Nanobody mutations against a DUF503 domain-containing protein

The starting design is a 118-residue nanobody that sits against a mostly helical surface of its target, a DUF503 domain-containing protein from a Gammaproteobacteria bacterium. All structures and binding outcomes here are computed predictions, not experimental measurements.

Target sequence: MNTEELDQRREGARLIMDRCRRLARKFDVALKSVEWKENLEDEHSVFTLVVNIESDSAEIQLAESELRAYCAGKTTQGTDAKLESALNKRY

Starting nanobody: EVQLQESGGGLVQAGGSLRLSCAASGSILSSYTWGWYRQAPGKQREVVAVIQPSGVIWYVDSVKGRFTISRDNAKNTVYLQMNSLKPEDTAVYYCNVLDPRTFEFSEWGKGTLVTVSS

Here is the predicted structure of the unmutated complex.
Amino acid sequence: MNTEELDQRREGARLIMDRCRRLARKFDVALKSVEWKENLEDEHSVFTLVVNIESDSAEIQLAESELRAYCAGKTTQGTDAKLESALNKRY
Amino acid sequence: EVQLQESGGGLVQAGGSLRLSCAASGSILSSYTWGWYRQAPGKQREVVAVIQPSGVIWYVDSVKGRFTISRDNAKNTVYLQMNSLKPEDTAVYYCNVLDPRTFEFSEWGKGTLVTVSS
Repeated sequence: MNTEELDQRREGARLIMDRCRRLARKFDVALKSVEWKENLEDEHSVFTLVVNIESDSAEIQLAESELRAYCAGKTTQGTDAKLESALNKRY
Repeated sequence: EVQLQESGGGLVQAGGSLRLSCAASGSILSSYTWGWYRQAPGKQREVVAVIQPSGVIWYVDSVKGRFTISRDNAKNTVYLQMNSLKPEDTAVYYCNVLDPRTFEFSEWGKGTLVTVSS
């Protein structure tokens, strides 16, 4: 993976965490933390976002390509749906 | 509220260059995402280039290596340098910003027409 793609992955990952925090506020969910299970610099095709809520936790699997696409500001992808489901615990 | 005004479009021969500008009025925070979008006749608007507050940049594949997005926070302005223009780049070009708090675009402007003749 080249440096440009890695930069896009890191930025997408950061934006997804920020979005999760904002959605938690919007839904009045007591979000304890949100973090990536894997090291973002390691070569994975799928990354796991761990969403810790005061009473429980959820894991969301996101393709590496989803992270980079999120960097392009695409809010219509299924990523936001996964975040909302984790916050509502409706898998 | 943010208002955006695109400029710099025109008629240019294939292989030519143009520089688009997008000036924002109102309060623009360094935390906003800026993007350039285009819409060709009969097609959906597509994202062309995005610059994040961090400086991380994204381009659609069809313009990579030919177009350069940049921003000047002091002037509340974003630019699109378009080199090696092709007829398929013909479109109305729009800029917009994405509010990091709502993930919503501001009101779209009228855009600036770019016509590339062969």

Numbering is sequential along each chain and follows no antibody scheme. The nanobody's CDR2 supplies much of the interface. Its Gln52 lies against target Glu11 and hydrogen-bonds to the backbone of target Cys71, while its Ser54 hydrogen-bonds to that same glutamate. Binder Val56 rests on target Asp7, Gln8 and Glu11, and the backbone of binder Ile57 hydrogen-bonds to target Gln8. Binder Val50 and Trp58 meet target Ala72, with the tryptophan also reaching target Gln8.

In CDR3, Pro100 and Arg101 make backbone hydrogen bonds to target Arg22, and Phe103 leans on target Arg19 and Tyr70. From the framework, Val47 touches target Lys74 and Lys64 forms a salt bridge with target Glu4. Each round mutates the incumbent, meaning the best nanobody so far.

Round 1. What does S54F do in CDR2? Result: Predicted affinity decreases, and the starting design remains the incumbent. Binder Ser54 donates a hydrogen bond to target Glu11, which phenylalanine cannot do. The variant has no reliable modelled position, so its contacts are unknown, but a nonpolar ring is plausibly a poor neighbour for a carboxylate.

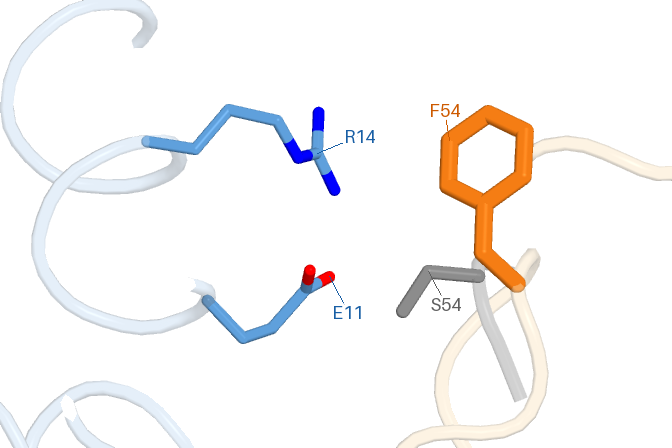
S54F is overlaid on the earlier pose near target Glu11 and Arg14, with the old side chain gray, the new one orange and target residues blue. Only one of the repeated predictions is pictured each time, with dashes for its possible hydrogen bonds; the text follows the consensus of the predictions, so the two can differ.

Round 2. How does W58R fare in CDR2? Result: The mutation lowers predicted affinity and is dropped. Binder Trp58 lays a broad ring against target Gln8 and Ala72. A flexible, charged arginine probably cannot replace that surface, though the variant's placement is too uncertain to confirm this.

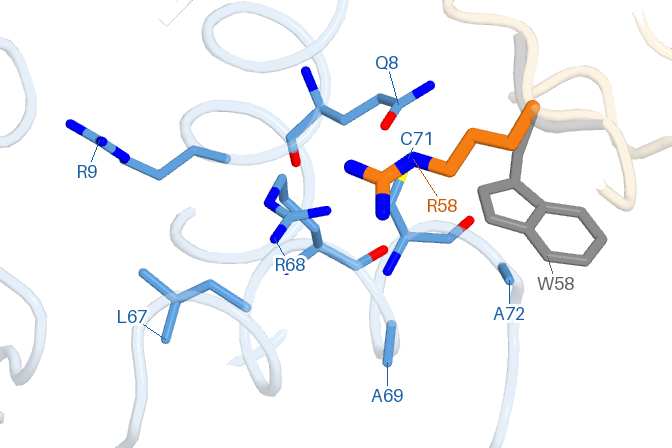
W58R is laid onto the earlier pose among target Gln8, Arg68, Cys71 and Ala72.

Round 3. What follows from Q52S with I57T? Result: Predicted affinity decreases, and no dependable binding arrangement emerges. Serine may be too small to replace binder Gln52 against target Glu11 and Cys71. Binder Ile57 bonds to target Gln8 through its backbone, which threonine could also do, but the two effects cannot be separated.

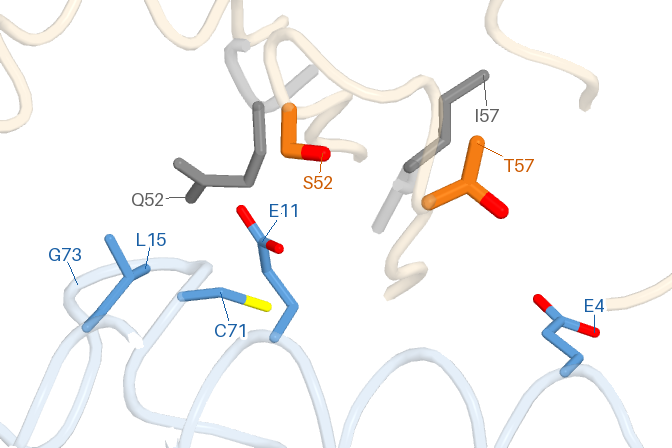
Q52S and I57T appear with target Glu4, Glu11, Leu15 and Cys71.

Round 4. What about Q52E together with S54P? Result: The incumbent stays, because predicted affinity falls. Glutamate at binder position 52 would put a negative charge beside target Glu11, while proline removes the serine hydroxyl that bonds to it and constrains the loop. Either could be responsible, and the new contacts are unresolved.

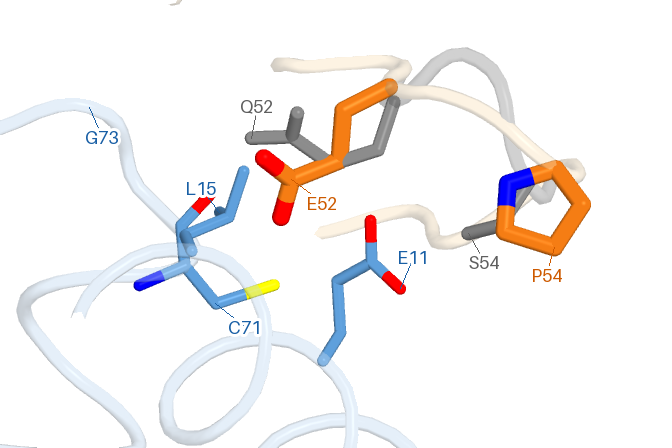
Q52E and S54P are superimposed on the earlier pose near target Glu11, Leu15, Cys71 and Gly73.

Round 5. How do V50K in CDR2 and T102E in CDR3 act together? Result: They decrease predicted affinity, leaving the binding geometry uncertain. Binder Val50 makes a compact nonpolar contact with target Ala72, where a long, charged lysine may fit badly. Binder Thr102 only grazes target Arg19 and Arg22, and any attraction a glutamate gains there does not rescue the pair.

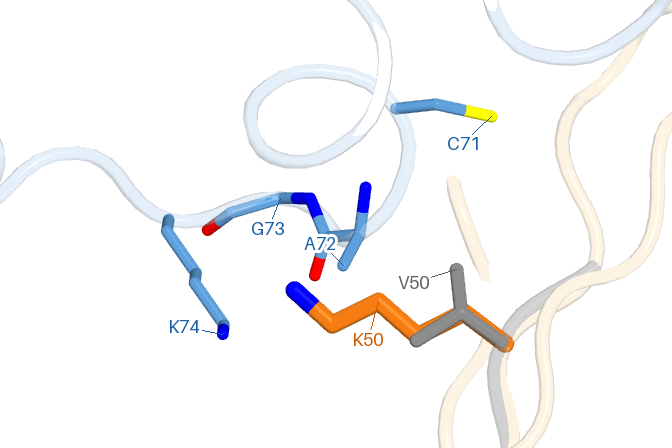
V50K is overlaid on the earlier pose beside target Cys71, Ala72, Gly73 and Lys74.

Round 6. What happens with V50M and S54L? Result: Predicted affinity drops, and neither is kept. Methionine is nonpolar like valine but needs more room beside target Ala72, and leucine gives up the hydrogen bond to target Glu11. Without a trustworthy model of the complex, both remain possible causes.

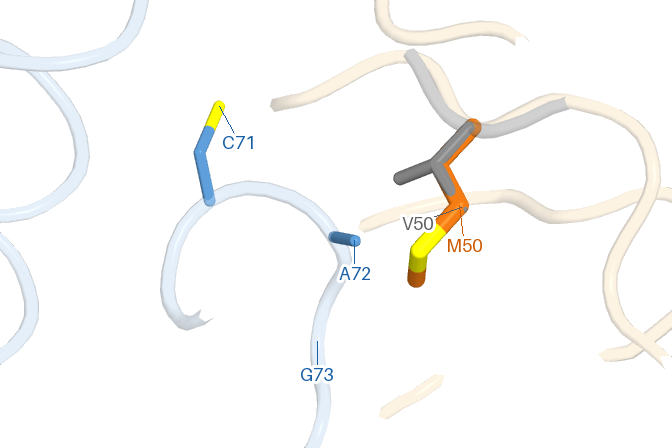
V50M is set onto the earlier pose next to target Cys71, Ala72 and Gly73.

Round 7. Where does V50F with S54D lead? Result: This pair decreases predicted affinity and cannot be placed reliably. A phenyl ring may crowd target Ala72 where valine fits, and aspartate would face target Glu11 with a like charge where serine offers a hydrogen bond.

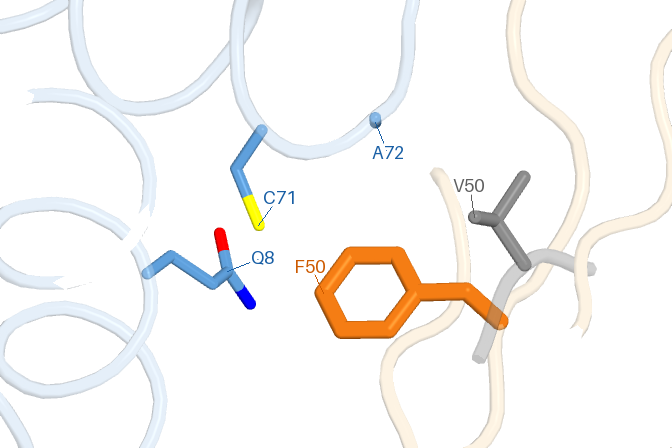
V50F is shown with target Gln8, Cys71 and Ala72.

Round 8. What is the effect of S54G with R101L? Result: Predicted affinity decreases, so the starting design still stands. Glycine removes the hydroxyl that bonds to target Glu11 and may loosen CDR2. Leucine removes a positive charge near target Arg22, which looks helpful in principle, but the variant's placement is unclear and neither mutation can be judged alone.

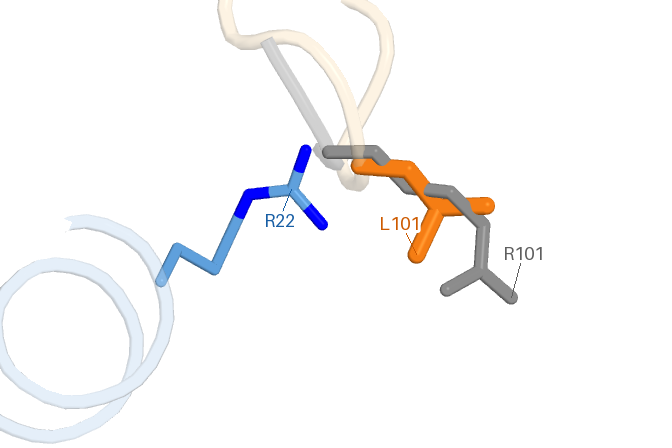
R101L is laid onto the earlier pose beside target Arg22.

Round 9. What is the effect of Q52T with R101L? Result: Predicted affinity increases greatly, and this variant becomes the incumbent. Binder Thr52 gives up glutamine's hydrogen bond to the target Cys71 backbone, but forms one to target Glu11 and nestles against both residues. Binder Leu101 rests on target Asp18, whereas arginine lay against the like-charged target Arg22. A closer CDR2 fit and relief of repulsion may both contribute. Neither is isolated, although round 8 shows that R101L does not guarantee a gain.

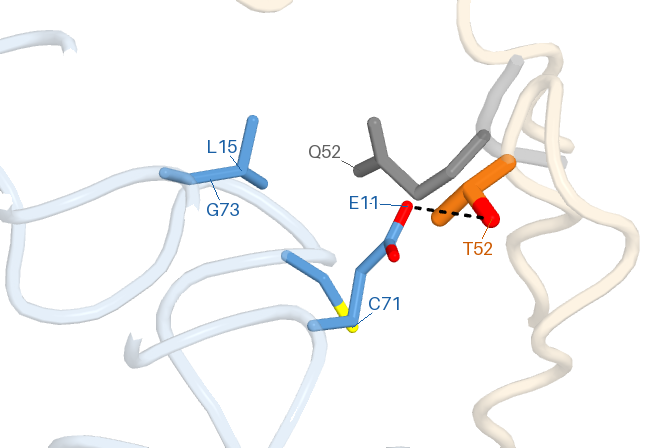
Q52T is shown among target Glu11, Leu15, Cys71 and Gly73.

Round 10. How does the incumbent respond to V50F and L101W? Result: Predicted affinity decreases sharply, and both are discarded. Large rings replace binder Val50 at target Ala72 and binder Leu101 at target Asp18. Crowding at either site is a reasonable inference, though there is no dependable structure to show it.

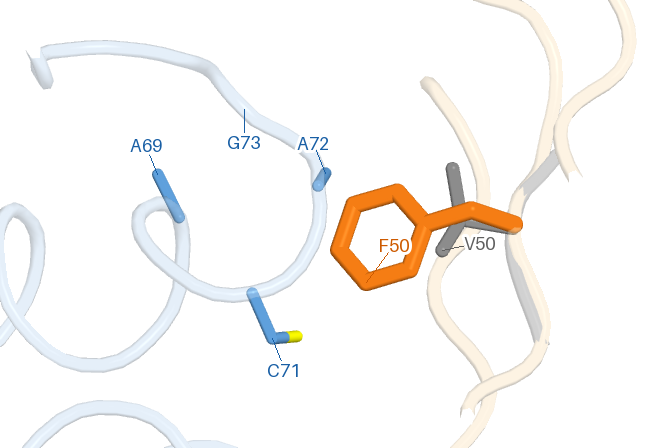
V50F is superimposed on the earlier pose near target Ala69, Cys71, Ala72 and Gly73.

Round 11. What does F103T do in CDR3? Result: It decreases predicted affinity and is not kept. In the incumbent, binder Phe103 lies against target Tyr70 and Thr76, and threonine retains only the latter. Binder Pro100 gains contact with target Leu15, but binder Thr52 loses its fit against target Cys71. In this setting, the lost packing appears to outweigh the gain.

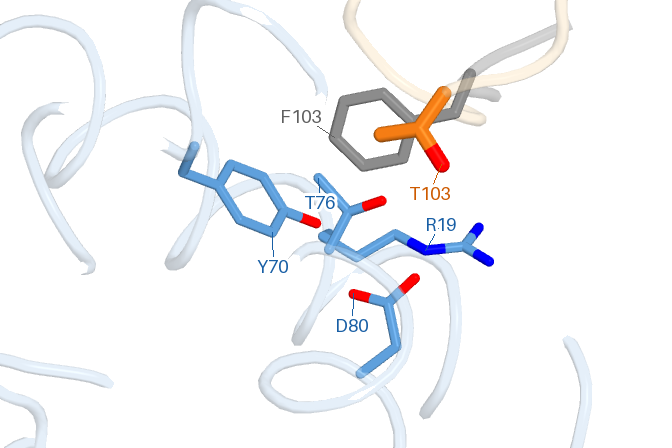
F103T appears with target Arg19, Tyr70, Thr76 and Asp80.

Round 12. How does I57K fare in CDR2? Result: Predicted affinity is essentially unchanged, and the incumbent keeps Ile57. Isoleucine and lysine make the same backbone hydrogen bond to target Gln8, which probably explains why such different side chains are tolerated.

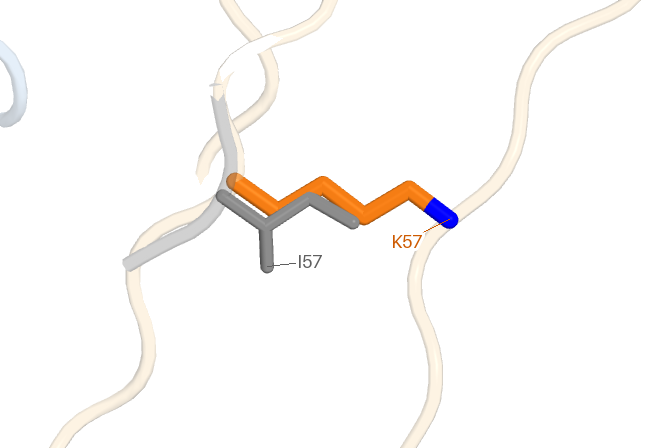
I57K is shown with no target residue close enough to draw.

Round 13. What follows from F103S? Result: A decrease in predicted affinity leaves the incumbent in place. Serine only skims target Arg19, Tyr70 and Asp80, where phenylalanine sits against target Tyr70 and Thr76. Binder Leu101 shifts from target Asp18 to Arg22, and binder Thr52 again loses its packing with target Cys71. Shrinking this CDR3 side chain seems to unsettle CDR2 as well.

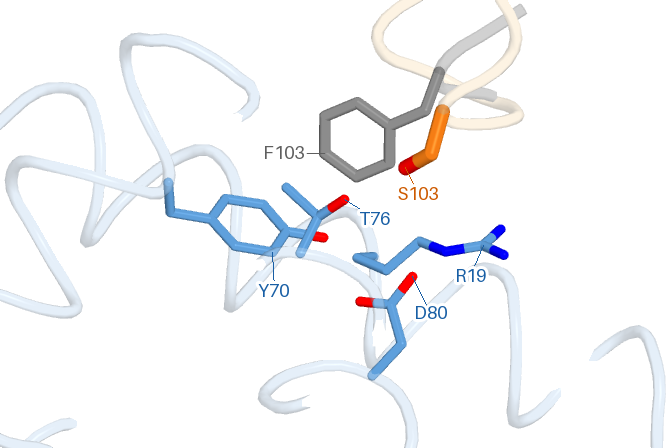
F103S is drawn with target Arg19, Tyr70, Thr76 and Asp80.

Round 14. What happens with S54G and V56I? Result: Predicted affinity falls steeply, and the variant finds no convincing position on the target. Glycine forfeits the side-chain hydrogen bond to target Glu11, while isoleucine adds bulk where valine already meets target Asp7, Gln8 and Glu11. S54G also features in the loss of round 8, which makes it a suspect without isolating it.

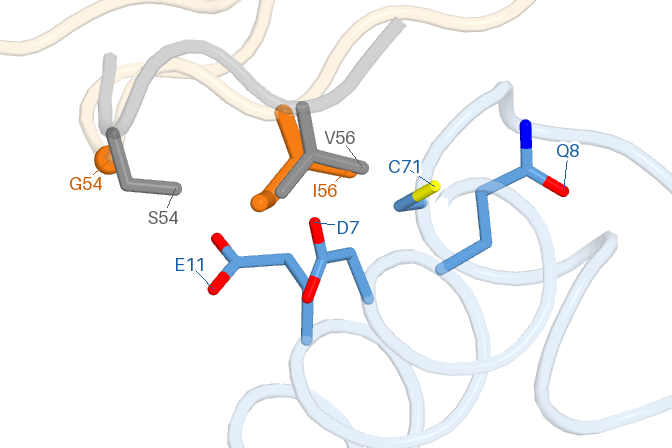
V56I and S54G appear with target Asp7, Gln8, Glu11 and Cys71.

Round 15. What does P100L do in CDR3? Result: Predicted affinity holds about level, so the incumbent stays. Leucine settles against target Leu15, which proline only brushes, while binder Leu101 trades target Asp18 for Arg22. The added nonpolar contact and the neighbouring shift may offset each other.

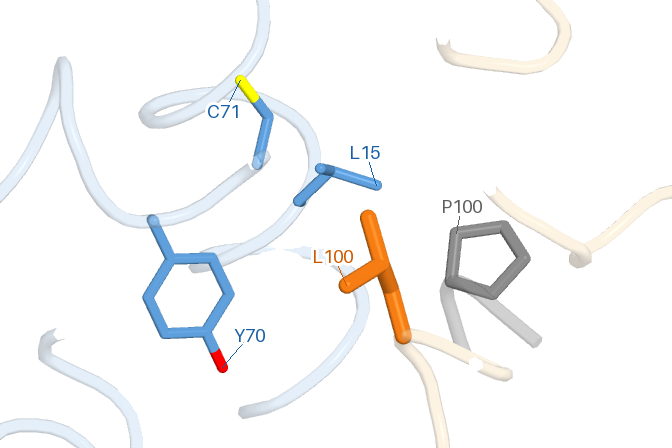
P100L is shown near target Leu15, Tyr70 and Cys71.

Round 16. How do V50F and F103I act together? Result: They cause a large decrease in predicted affinity, and the new contacts cannot be assigned. The pair adds bulk at target Ala72 and removes the ring that meets target Tyr70 and Thr76. V50F also loses in rounds 7 and 10, which suggests limited room, although it has a partner mutation each time.

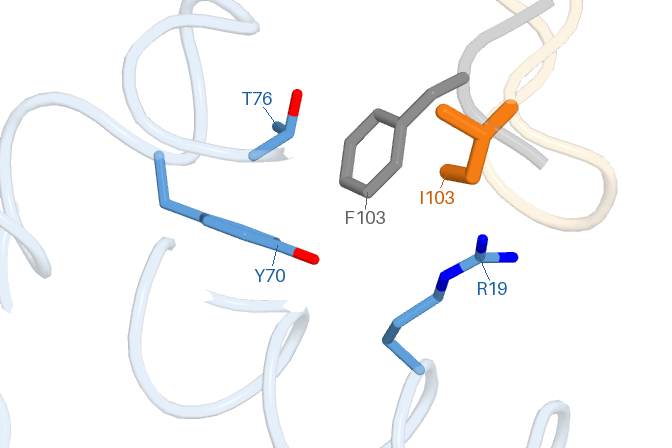
F103I is overlaid on the earlier pose beside target Arg19, Tyr70 and Thr76.

Round 17. How does S54R fare in CDR2? Result: Predicted affinity increases, and Arg54 joins Thr52 and Leu101 in the incumbent. Serine's hydrogen bond to target Glu11 becomes a salt bridge, and the long side chain lies along target Glu11 and Arg14. These gains apparently outweigh the nearby positive charge of that target arginine. Set beside round 1, this suggests that the position accepts a large residue if it complements the glutamate.

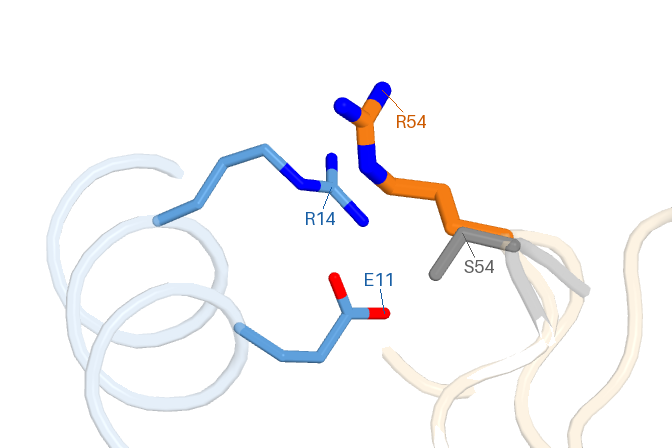
S54R is shown with target Glu11 and Arg14.

Round 18. What follows from P100L with F103T? Result: The pair increases predicted affinity, and both are carried forward. Binder Leu100 presses against target Leu15 and Cys71, where proline hardly reaches the former. Binder Thr103 contacts target Arg19 in place of phenylalanine's contacts with target Tyr70, Gly73 and Thr76, and binder Thr102 eases away from target Arg22. Singly, before Arg54 was present, P100L was neutral and F103T unfavorable. Together they may let CDR3 settle differently, though Arg54 could also account for the difference.

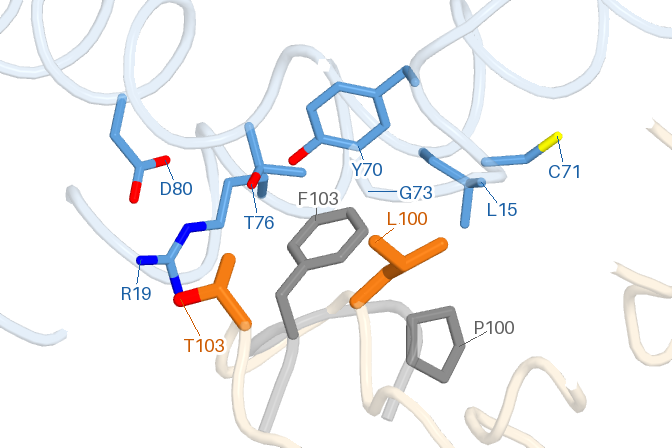
F103T and P100L appear among target Leu15, Arg19, Tyr70, Cys71 and Thr76.

Round 19. What happens with Y59D and T102S? Result: Predicted affinity stays about the same, and neither is adopted. Binder Tyr59 has only marginal contact with target Glu4, and aspartate brings a like charge near it. Serine at binder position 102 grazes target Arg19 and Arg22 just as threonine does. Both positions seem peripheral.

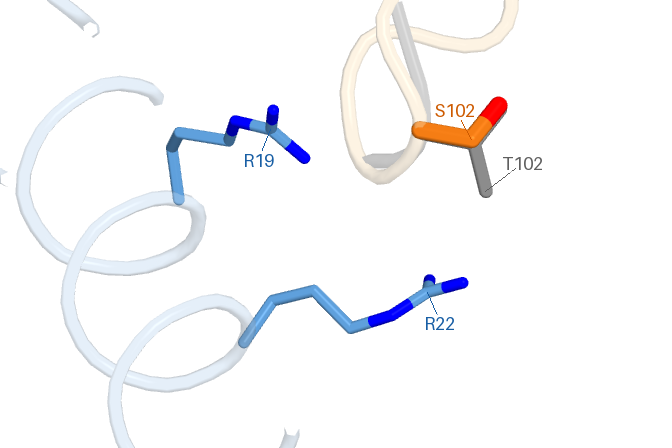
T102S is drawn beside target Arg19 and Arg22.

The best design overall comes from round 18 and carries Q52T, S54R, P100L, R101L and F103T. Its predicted affinity is far higher than that of the starting nanobody, and its interface is modelled with confidence.

Final nanobody: EVQLQESGGGLVQAGGSLRLSCAASGSILSSYTWGWYRQAPGKQREVVAVITPRGVIWYVDSVKGRFTISRDNAKNTVYLQMNSLKPEDTAVYYCNVLDLLTTEFSEWGKGTLVTVSS

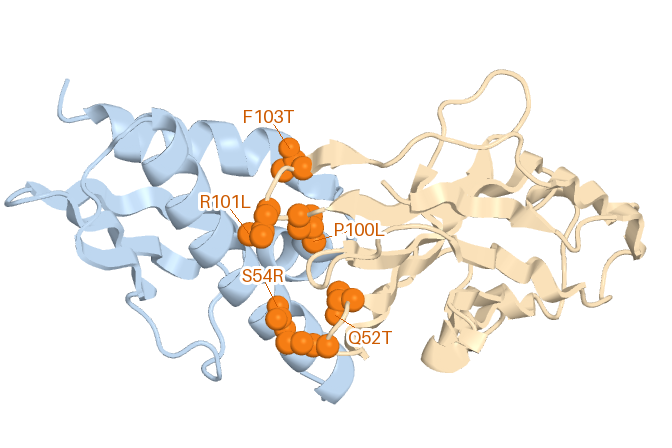
The whole final complex shows the target in pale blue and the binder in pale orange, with side chains that differ from the start as orange spheres.

The predictions favor a binder whose CDR2 is organized around target Glu11, with threonine at position 52 to hydrogen-bond to it while touching target Cys71, and arginine at 54 to form a salt bridge. Around them, they favor keeping compact valines at 50 and 56 and the broad ring of Trp58 against target Ala72. Binder position 57 contributes through its backbone and, like 59 and 102, shows some tolerance for change.

In CDR3, the favored combination is leucine at 100 against target Leu15 and Cys71, an uncharged leucine at 101 that meets target Asp18 and makes a backbone hydrogen bond to target Arg19, and threonine at 103 against that same arginine. The threonine is favored only alongside binder Leu100 and Arg54, and without them phenylalanine does better.

The predictions argue against arginine at binder position 58 and against residues at 54 that cannot pair with target Glu11. Larger side chains at binder position 50, an acid at 52 and tryptophan at 101 also look unfavorable, though that evidence comes only from paired mutations.